# Nanobody substitutions against a DUF4939 domain-containing protein

The target is a DUF4939 domain-containing protein from Colubroidea.

Target sequence: MDQLRADNAQLSQQVALLTAQVAQMQAACPHHKCPVAVPDKFDGSLAQFPAFFGQCHLYMSLWPVDFPTDQDKVGFLISLLSGSAARWATPLLTQPNQVLDNYGEFCCQFRAMFEDPV

Starting nanobody, numbered sequentially rather than by an antibody scheme: QVQLVESGGGLVQAGGSLRLSCAASGLTRYTRKMAWFRRAPGKEREFVAAIHWSEGTTYYADSVKGRFTISRDHAKNTVSLQMNSLRPEDTAVYYCAAQRLFNIYPHSTEEAFDYWGQGTRVTVSA

Folding the sequences together gives this model.
């Protein structure tokens, strides 16, 4: 528990540092043509969840015009899933449901599945 | 299966206007963006304009801002490109493209688009 909290704090600090770096890159590349690395795929590892989740939000904050709807945000996260995370998401893709249109609800279910409990 | 068919290309004098149209069939609720790209002779395809299919936000390359307008018509399943104040450097084959919801690439790159039309030729004479 305490090691996971320390790891989460360290990862959150890394996300903040990356946010500052990306803001600097955006200033140097004002036309939205600068290559920005897409987050690494998430395979369901609880240890990697905080970094993945933070990287996704960092990416979307860089290109807010590309994510005008909740469906765009949910689609982005789902597209980065692999392994057991992709298998978890498969029913969301094959059935009509409102989770794809509600980012808050998607994130609630996503954290419930893959975020490590305290 | 998504199919895209462009029309409206032709020969026009510099300063003139053309309107391109893209008839789409097989679009799903998972269609994210529609776009126009162009390829000048001897060059790679380059981004021209995009529109978010459901929400309607528009995106333009700097070289066409203020001259070109992208629009969509959900009832006809079409996307259009109104091209005004045309210049000889706008001469190219223009391609319609469609992005699936789960494609994560930026709209300014070819990799962002999963379906492509065959293209329509636009020639702008001096």
């Amino acid at each position: 528990m305490d090691q996971l909290r320390a790891d989460n704090a360290q990862l959150s600090q890394q996300v903040a540092l990356l946010t500052a770096q990306v803001a600097q890159m955006q200033a140097a590349c004002p036309h939205h043509k600068c290559p920005v690395a897409v987050p690494d795929k998430f395979d369901g590892s609880l240890a990697q969840f905080p970094a993945f989740f933070g990287q996704c939000h960092l990416y979307m904050s860089l290109w807010p015009v590309d994510f005008p709807t909740d469906q765009d945000k949910v689609g982005f996260l789902i597209s980065l899933l692999s392994g057991s995370a992709a298998r978890w998401a498969t029913p969301l893709l094959t059935q009509p449901n409102q989770v794809l249109d509600n980012y808050g609800e998607f994130c609630c279910q996503f954290r419930a599945m893959f975020e490590d409990p305290v | 299966q998504v199919q895209l068919v462009e029309s409206g290309g032709g020969l026009v004098q510099a300063g003139g206007s053309l309107r391109l149209s893209c008839a789409a069939s097989g679009l799903t609720r998972y269609t994210r963006k529609m776009a126009w790209f162009r390829r000048a002779p001897g060059k790679e395809r380059e981004f021209v304009a995009a529109i978010h299919w459901s929400e309607g936000t528009t995106y333009y390359a700097d070289s066409v801002k203020g001259r070109f307008t992208i629009s969509r018509d959900h009832a006809k399943n079409t996307v259009s490109l109104q091209m005004n104040s045309l210049r000889p450097e706008d001469t190219a084959v223009y391609y319609c493209a469609a992005q699936r919801l789960f494609n994560i690439y930026p709209h300014s790159t070819e990799e962002a688009f999963d379906y492509w039309g065959q293209g329509t030729r636009v020639t702008v004479s001096a």

All structures and outcomes here are computed rather than measured, so each verdict on binding is a prediction from a modelled interface.

## Arg29→Lys

Arg29, in the binder's CDR1 loop, forms a salt bridge with target Asp101. What happens when lysine carries the positive charge instead?

The modelled interaction is essentially unchanged, and the starting design remains the parent. Lys29 gives up the salt bridge and rests against target Pro96, which suggests that this particular charge pair contributes little.

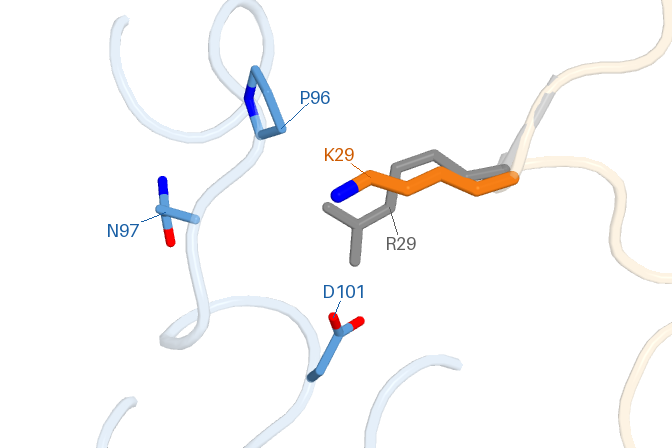
Arg29→Lys near target Pro96, Asn97 and Asp101, with the old binder laid onto the new pose, the old side chain gray, the new one orange and target residues blue. These views use one predicted model apiece and draw its polar contacts as dashes; the text counts only contacts that most of the models share.

## Arg32→His

Also in CDR1, Arg32 makes a salt bridge with target Asp72 and a hydrogen bond to the backbone of target Asp66. How does histidine fare here?

The mutant is far inferior by the score and is set aside. It cannot be placed reliably on the target, so its contacts are unknown. Histidine, shorter and mostly uncharged, probably cannot engage both aspartates.

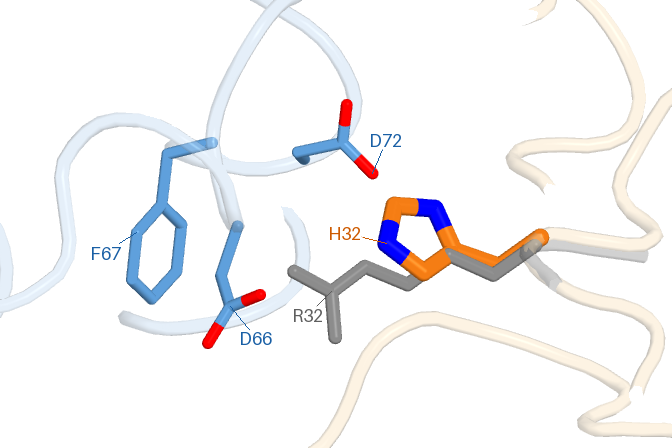
Arg32→His, with the mutant laid onto the parent's pose beside target Asp66, Phe67 and Asp72.

## Glu55→Asp

Glu55 in CDR2 lies against target Pro68 and Thr69. What follows from aspartate, which has the same charge and one less methylene?

The modelled interaction gets much weaker, so Glu55 stays. No dependable bound arrangement emerges. Since the charge is conserved, the likely issue is the length needed to reach this target loop.

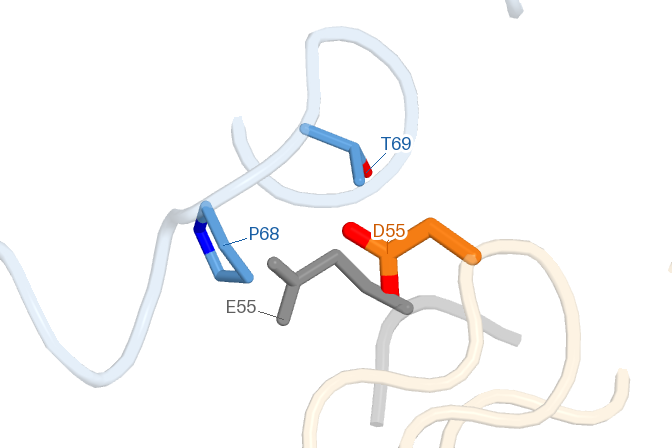
Glu55→Asp beside target Pro68 and Thr69.

## Tyr59→Lys

The binder's Tyr59, in CDR2, presses against target Val65 and hydrogen-bonds to its backbone. How does lysine compare?

It is inferior by the score, and the parent keeps tyrosine. The mutant's placement is too uncertain to read contacts from, but a flexible, charged chain is plausibly a poorer partner for valine than an aromatic ring.

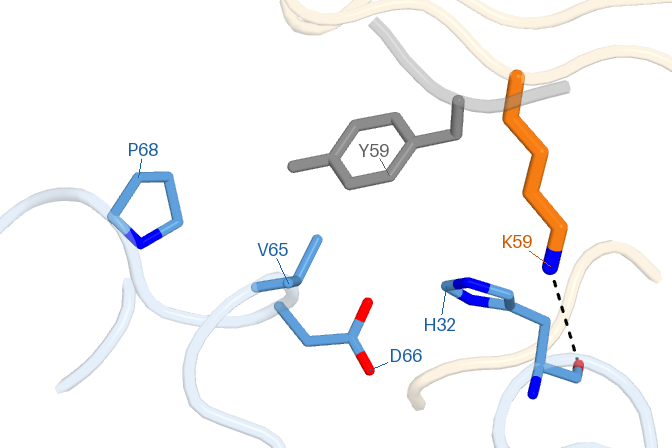
Binder Tyr59→Lys near target His32, Val65, Asp66 and Pro68.

## Ile104→Pro

Ile104 in CDR3 sits against the hydrophobic target residues Val38 and Phe76. What does proline do in its place?

The modelled interaction gets stronger, and this mutant becomes the parent. Pro104 keeps both contacts, adds target Ser79 and Leu80, and hydrogen-bonds through its backbone to the target's Tyr59. Elsewhere, binder Lys33 gains a hydrogen bond to the backbone of target Asp66, binder His107 settles against that aspartate, and binder Tyr105 meets target Val38, while binder Leu101 loses target Gly75. Proline restricts the backbone and may hold CDR3 in a shape that suits this surface.

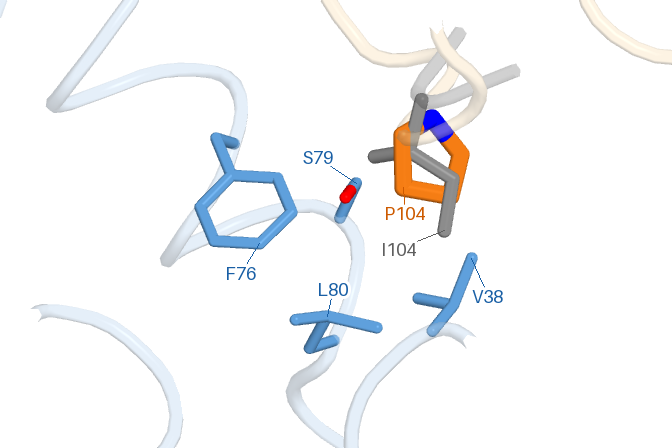
Ile104→Pro among target Val38, Phe76, Ser79 and Leu80.

## Glu55→Asp alongside Pro104

In the new parent, binder Glu55 still rests on target Pro68 and Thr69. How does aspartate behave in this background?

By the score it is again far inferior, and it is dropped. The model once more finds no trustworthy placement, which supports the idea that glutamate's reach matters with either version of CDR3.

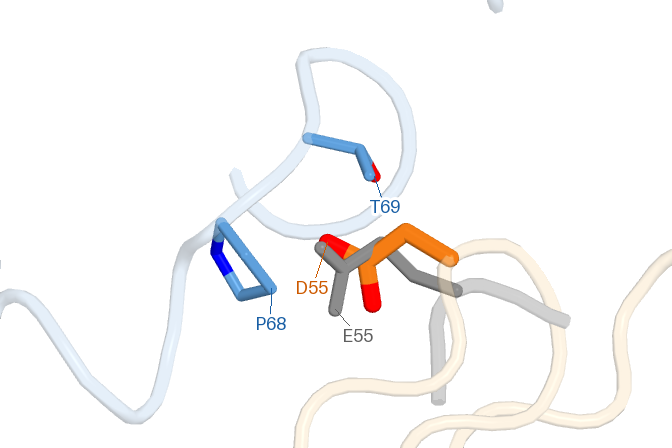
Glu55→Asp with target Pro68 and Thr69 drawn.

## Tyr30→Phe

Tyr30 in the parent's CDR1 only grazes target Leu93 and Leu100. What comes of removing its hydroxyl by substituting phenylalanine?

The mutant is superior by the score, so Phe30 joins Pro104 in the parent. The ring still just brushes the two leucines, while binder Leu101 regains its contact with target Gly75. A less polar ring may suit these nonpolar neighbours, though such light contacts explain little.

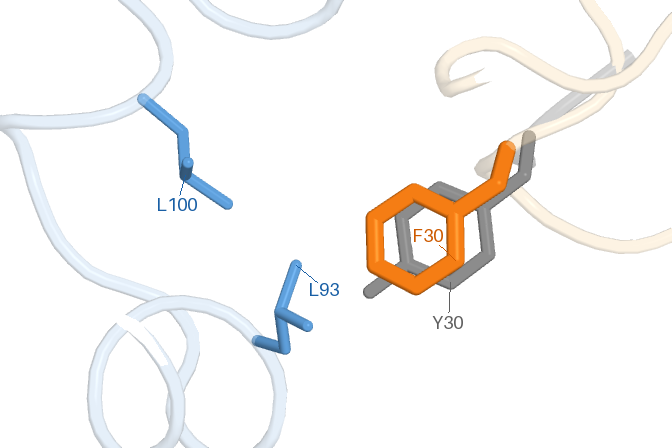
Tyr30→Phe near target Leu93 and Leu100.

## Leu101→Asp

The binder's Leu101, in CDR3, lies on Gln71 and Gly75 of a target helix. What is the effect of aspartate there?

The modelled interaction gets much weaker, and leucine is retained. No reliable pose is found. Leucine probably covers the helix surface that glycine leaves open, whereas aspartate would bury a charge there, close to the like charge of target Asp72.

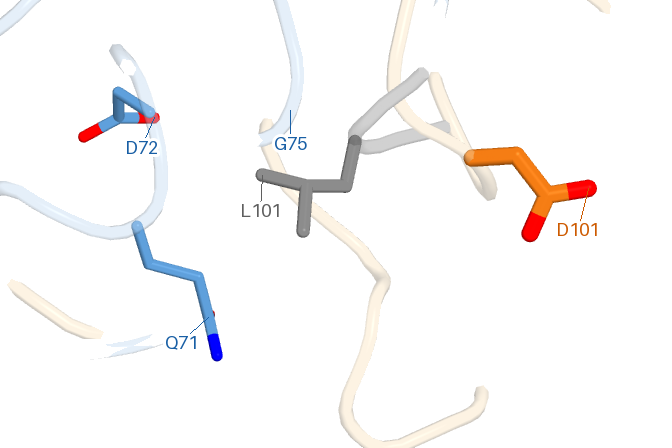
Leu101→Asp, with the mutant laid onto the parent's pose beside target Gln71, Asp72 and Gly75.

## Tyr59→Asp

Binder Tyr59 still holds target Val65 through packing and a hydrogen bond to its backbone. What if it becomes aspartate?

This substitution is far inferior by the score and is not kept. Asp59 loses Val65 and only skims target His31 and His32. CDR3 contacts shift too: Pro104 leaves target Val38 and Phe76, while binder Pro106 meets target Tyr59, Phe67 and Phe76. A short acid seems unable to replace the ring, and nearby target Asp66 may repel it.

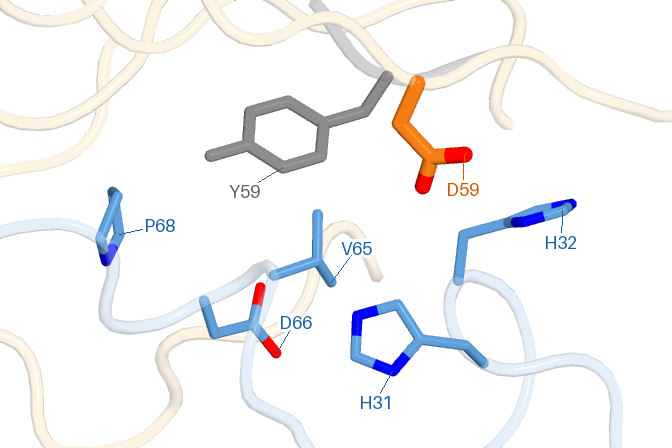
Binder Tyr59→Asp with target His31, His32, Val65, Asp66 and Pro68.

## Tyr59→Val

How does a small nonpolar valine serve in place of the same tyrosine, which touches and hydrogen-bonds to target Val65?

With valine the modelled interaction gets weaker, so the parent stands. Val59 still touches Val65 but makes no hydrogen bond, and binder Phe102 loses target Ser79. Taken with lysine and aspartate, this suggests that the site favors tyrosine's combination of a broad ring and a hydroxyl.

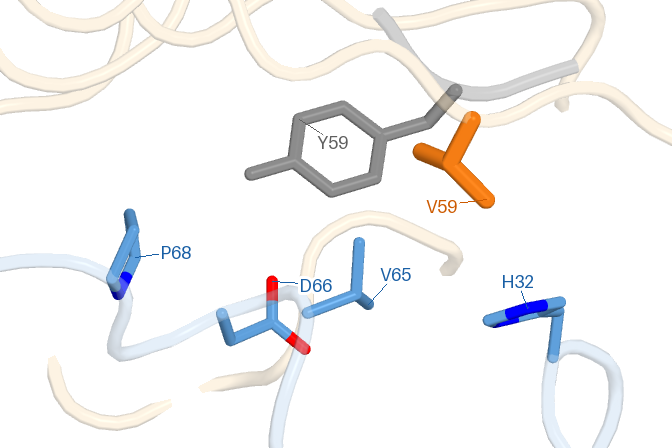
Binder Tyr59→Val beside target His32, Val65, Asp66 and Pro68.

## His107→Lys

His107 in CDR3 leans on target Asp66 and hydrogen-bonds to it. What results from putting lysine here?

Lysine is inferior by the score and is not carried forward. Despite its charge it forms no salt bridge, making only glancing contact with target Tyr59, Trp63 and Asp66. Binder Pro106 gains the target's Tyr59, but Pro104 loses target Val38 and Phe76, and Phe102 loses target Ser79. A flat ring may seat the loop better than a flexible chain does.

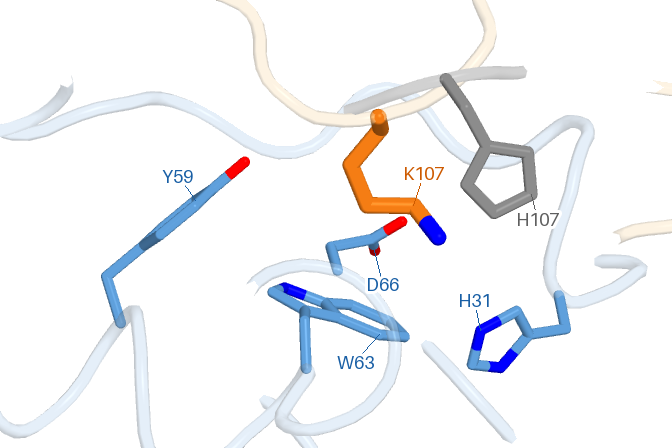
His107→Lys near target His31, Tyr59, Trp63 and Asp66.

## His52→Arg

His52 in CDR2 fits against target Pro68 and Asp72, with a hydrogen bond to the latter. How does the interface respond to arginine?

The modelled interaction gets far weaker, leaving His52 in place. The mutant has no well-defined position on the target. Arginine could in principle pair with Asp72, but it may be too long for the space histidine occupies.

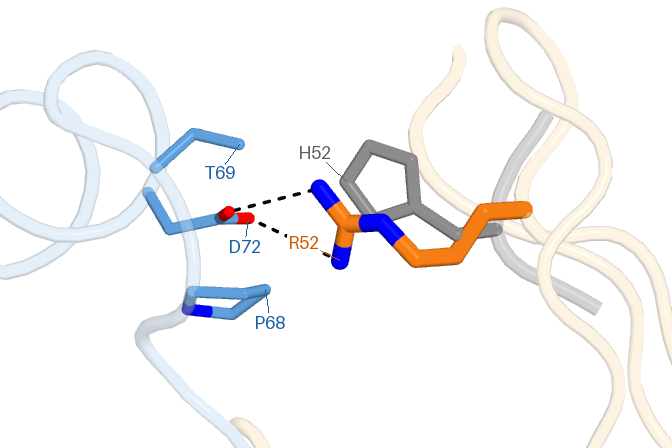
His52→Arg beside target Pro68, Thr69 and Asp72.

## Arg29→Lys alongside Phe30 and Pro104

In this parent, binder Arg29 makes only faint contact with target Gln71, Leu93, Gln95, Pro96 and Leu100. Where does lysine rank now?

The two are about level by the score, and arginine stays. Lys29 merely brushes Gln71. The position appears peripheral and tolerant of either basic side chain.

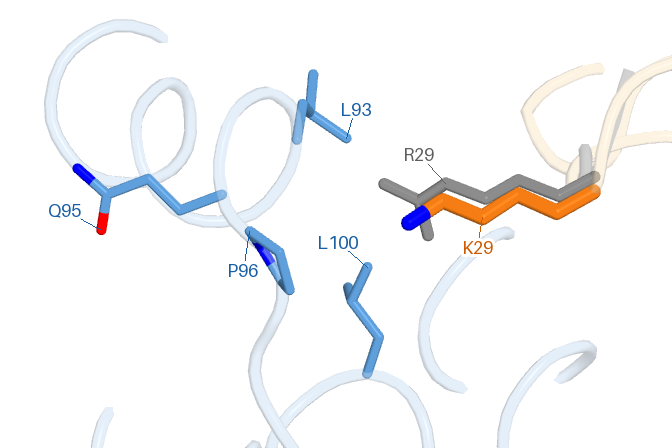
Arg29→Lys near target Leu93, Gln95, Pro96 and Leu100.

## Arg32→His alongside Phe30 and Pro104

Binder Arg32 now lies against target Asp72 as well as pairing with its charge, and still hydrogen-bonds to the backbone of target Asp66. What does histidine do in this setting?

It makes the modelled interaction much weaker and is discarded. Its pose is again unresolved. The same result in two backgrounds points to a need for arginine's reach, its charge or both.

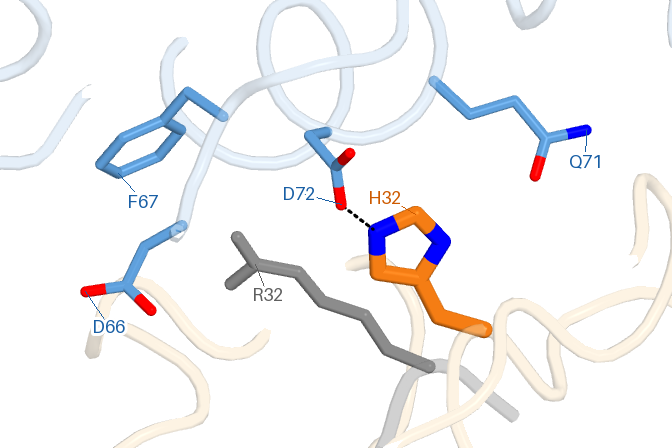
Arg32→His with target Asp66, Phe67, Gln71 and Asp72.

## Gln99→Asn

Gln99 in CDR3 has no consistent contact with the target. What happens when it is shortened to asparagine?

The mutant is far inferior by the score, so glutamine remains. Asn99 has no lasting target contact either, and binder Leu101 loses target Gly75. The contacts hardly explain so large a drop. Gln99 may support the loop's shape from within the nanobody.

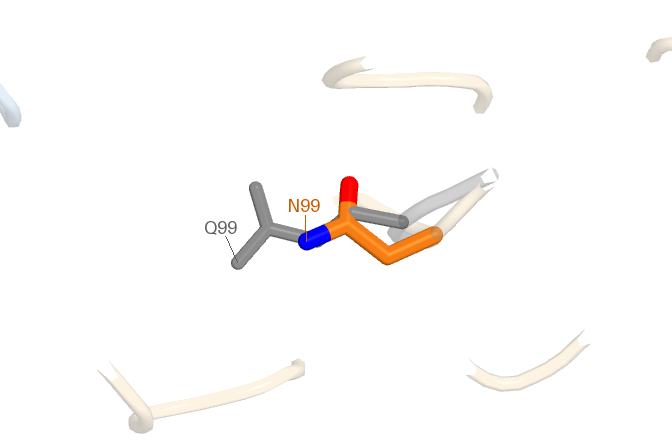
Gln99→Asn, with no target residue close enough to be drawn.

## Phe102→Met

Phe102 in CDR3 covers target Gly75, Ile78, Ser79 and Leu93. How does methionine, another hydrophobic residue, compare?

The modelled interaction gets weaker, and the parent keeps phenylalanine. Met102 retains Gly75, Ile78 and Leu93 but misses Ser79. A broad, rigid ring probably fills this patch more fully than a slender, flexible chain.

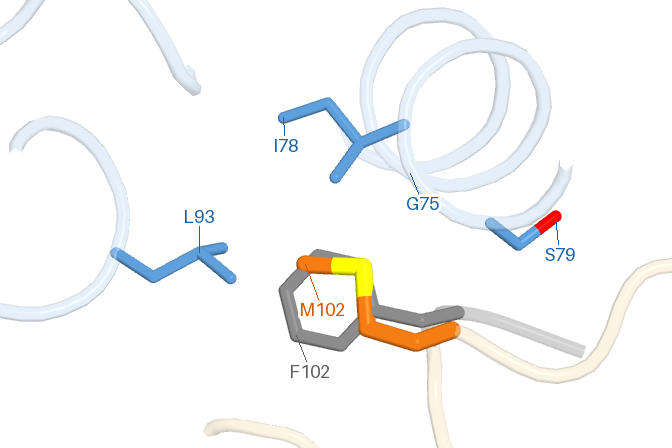
Phe102→Met among target Gly75, Ile78, Ser79 and Leu93.

## His107→Tyr

Binder His107 still rests on target Asp66 and shares a hydrogen bond with it. What changes with tyrosine?

The mutant is superior by the score and becomes the parent. Tyr107 lies against Asp66 without the hydrogen bond, and binder Arg32 gains a salt bridge to that same aspartate. Across histidine, lysine and tyrosine, ring packing seems to matter more here than a direct polar bond. The larger ring may also help position Asp66 toward Arg32.

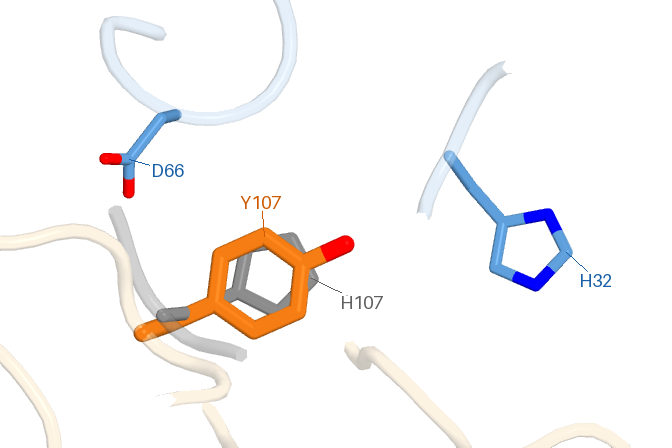
His107→Tyr beside target His32 and Asp66.

## Tyr30→Phe, Ile104→Pro and His107→Tyr together

The best design of the series carries these three substitutions. It is far superior to the start by the score, and its interface is predicted with moderate confidence.

Final nanobody sequence: QVQLVESGGGLVQAGGSLRLSCAASGLTRFTRKMAWFRRAPGKEREFVAAIHWSEGTTYYADSVKGRFTISRDHAKNTVSLQMNSLRPEDTAVYYCAAQRLFNPYPYSTEEAFDYWGQGTRVTVSA

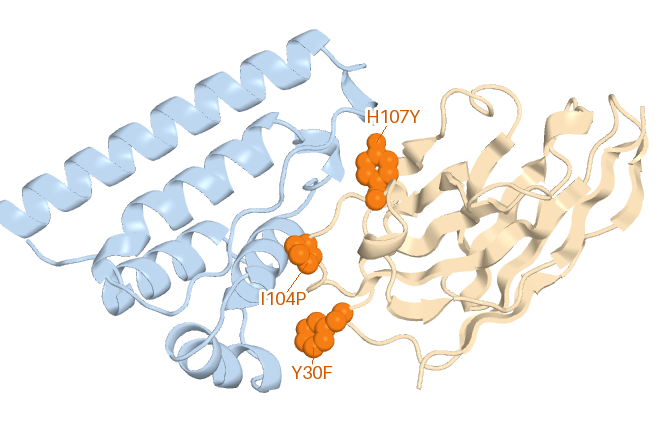
The whole final complex, with the target pale blue, the binder pale orange and the side chains from Tyr30→Phe, Ile104→Pro and His107→Tyr as orange spheres.

What do the predictions favor in a binder for this target?

Around the acidic target residues Asp66 and Asp72, they favor closely fitted polar partners. In the binder, Arg32 pairs with both aspartates, Lys33 pairs with Asp66, compact His52 hydrogen-bonds to Asp72, and a ring at position 107, preferably tyrosine, lies against Asp66. Close by, binder Tyr59 supplies a ring and a hydrogen bond for target Val65, and Glu55 reaches target Pro68 and Thr69.

On the more hydrophobic surface, they favor nonpolar CDR3 residues: leucine at 101 over target Gly75, phenylalanine at 102 against target Ile78 and Leu93, and proline at 104 against target Val38, Phe76 and Leu80. In CDR1, phenylalanine is preferred to tyrosine at 30, near target Leu100, while position 29 accepts arginine or lysine.

The predictions argue against aspartate at binder position 101, histidine at 32 and giving up the rings at 59 or 102. They also disfavor adding positive charge simply because an aspartate is near, as with Arg52 or Lys107. Even conservative shortening is best avoided at Glu55 and Gln99, where losing a single methylene makes the modelled interaction much weaker.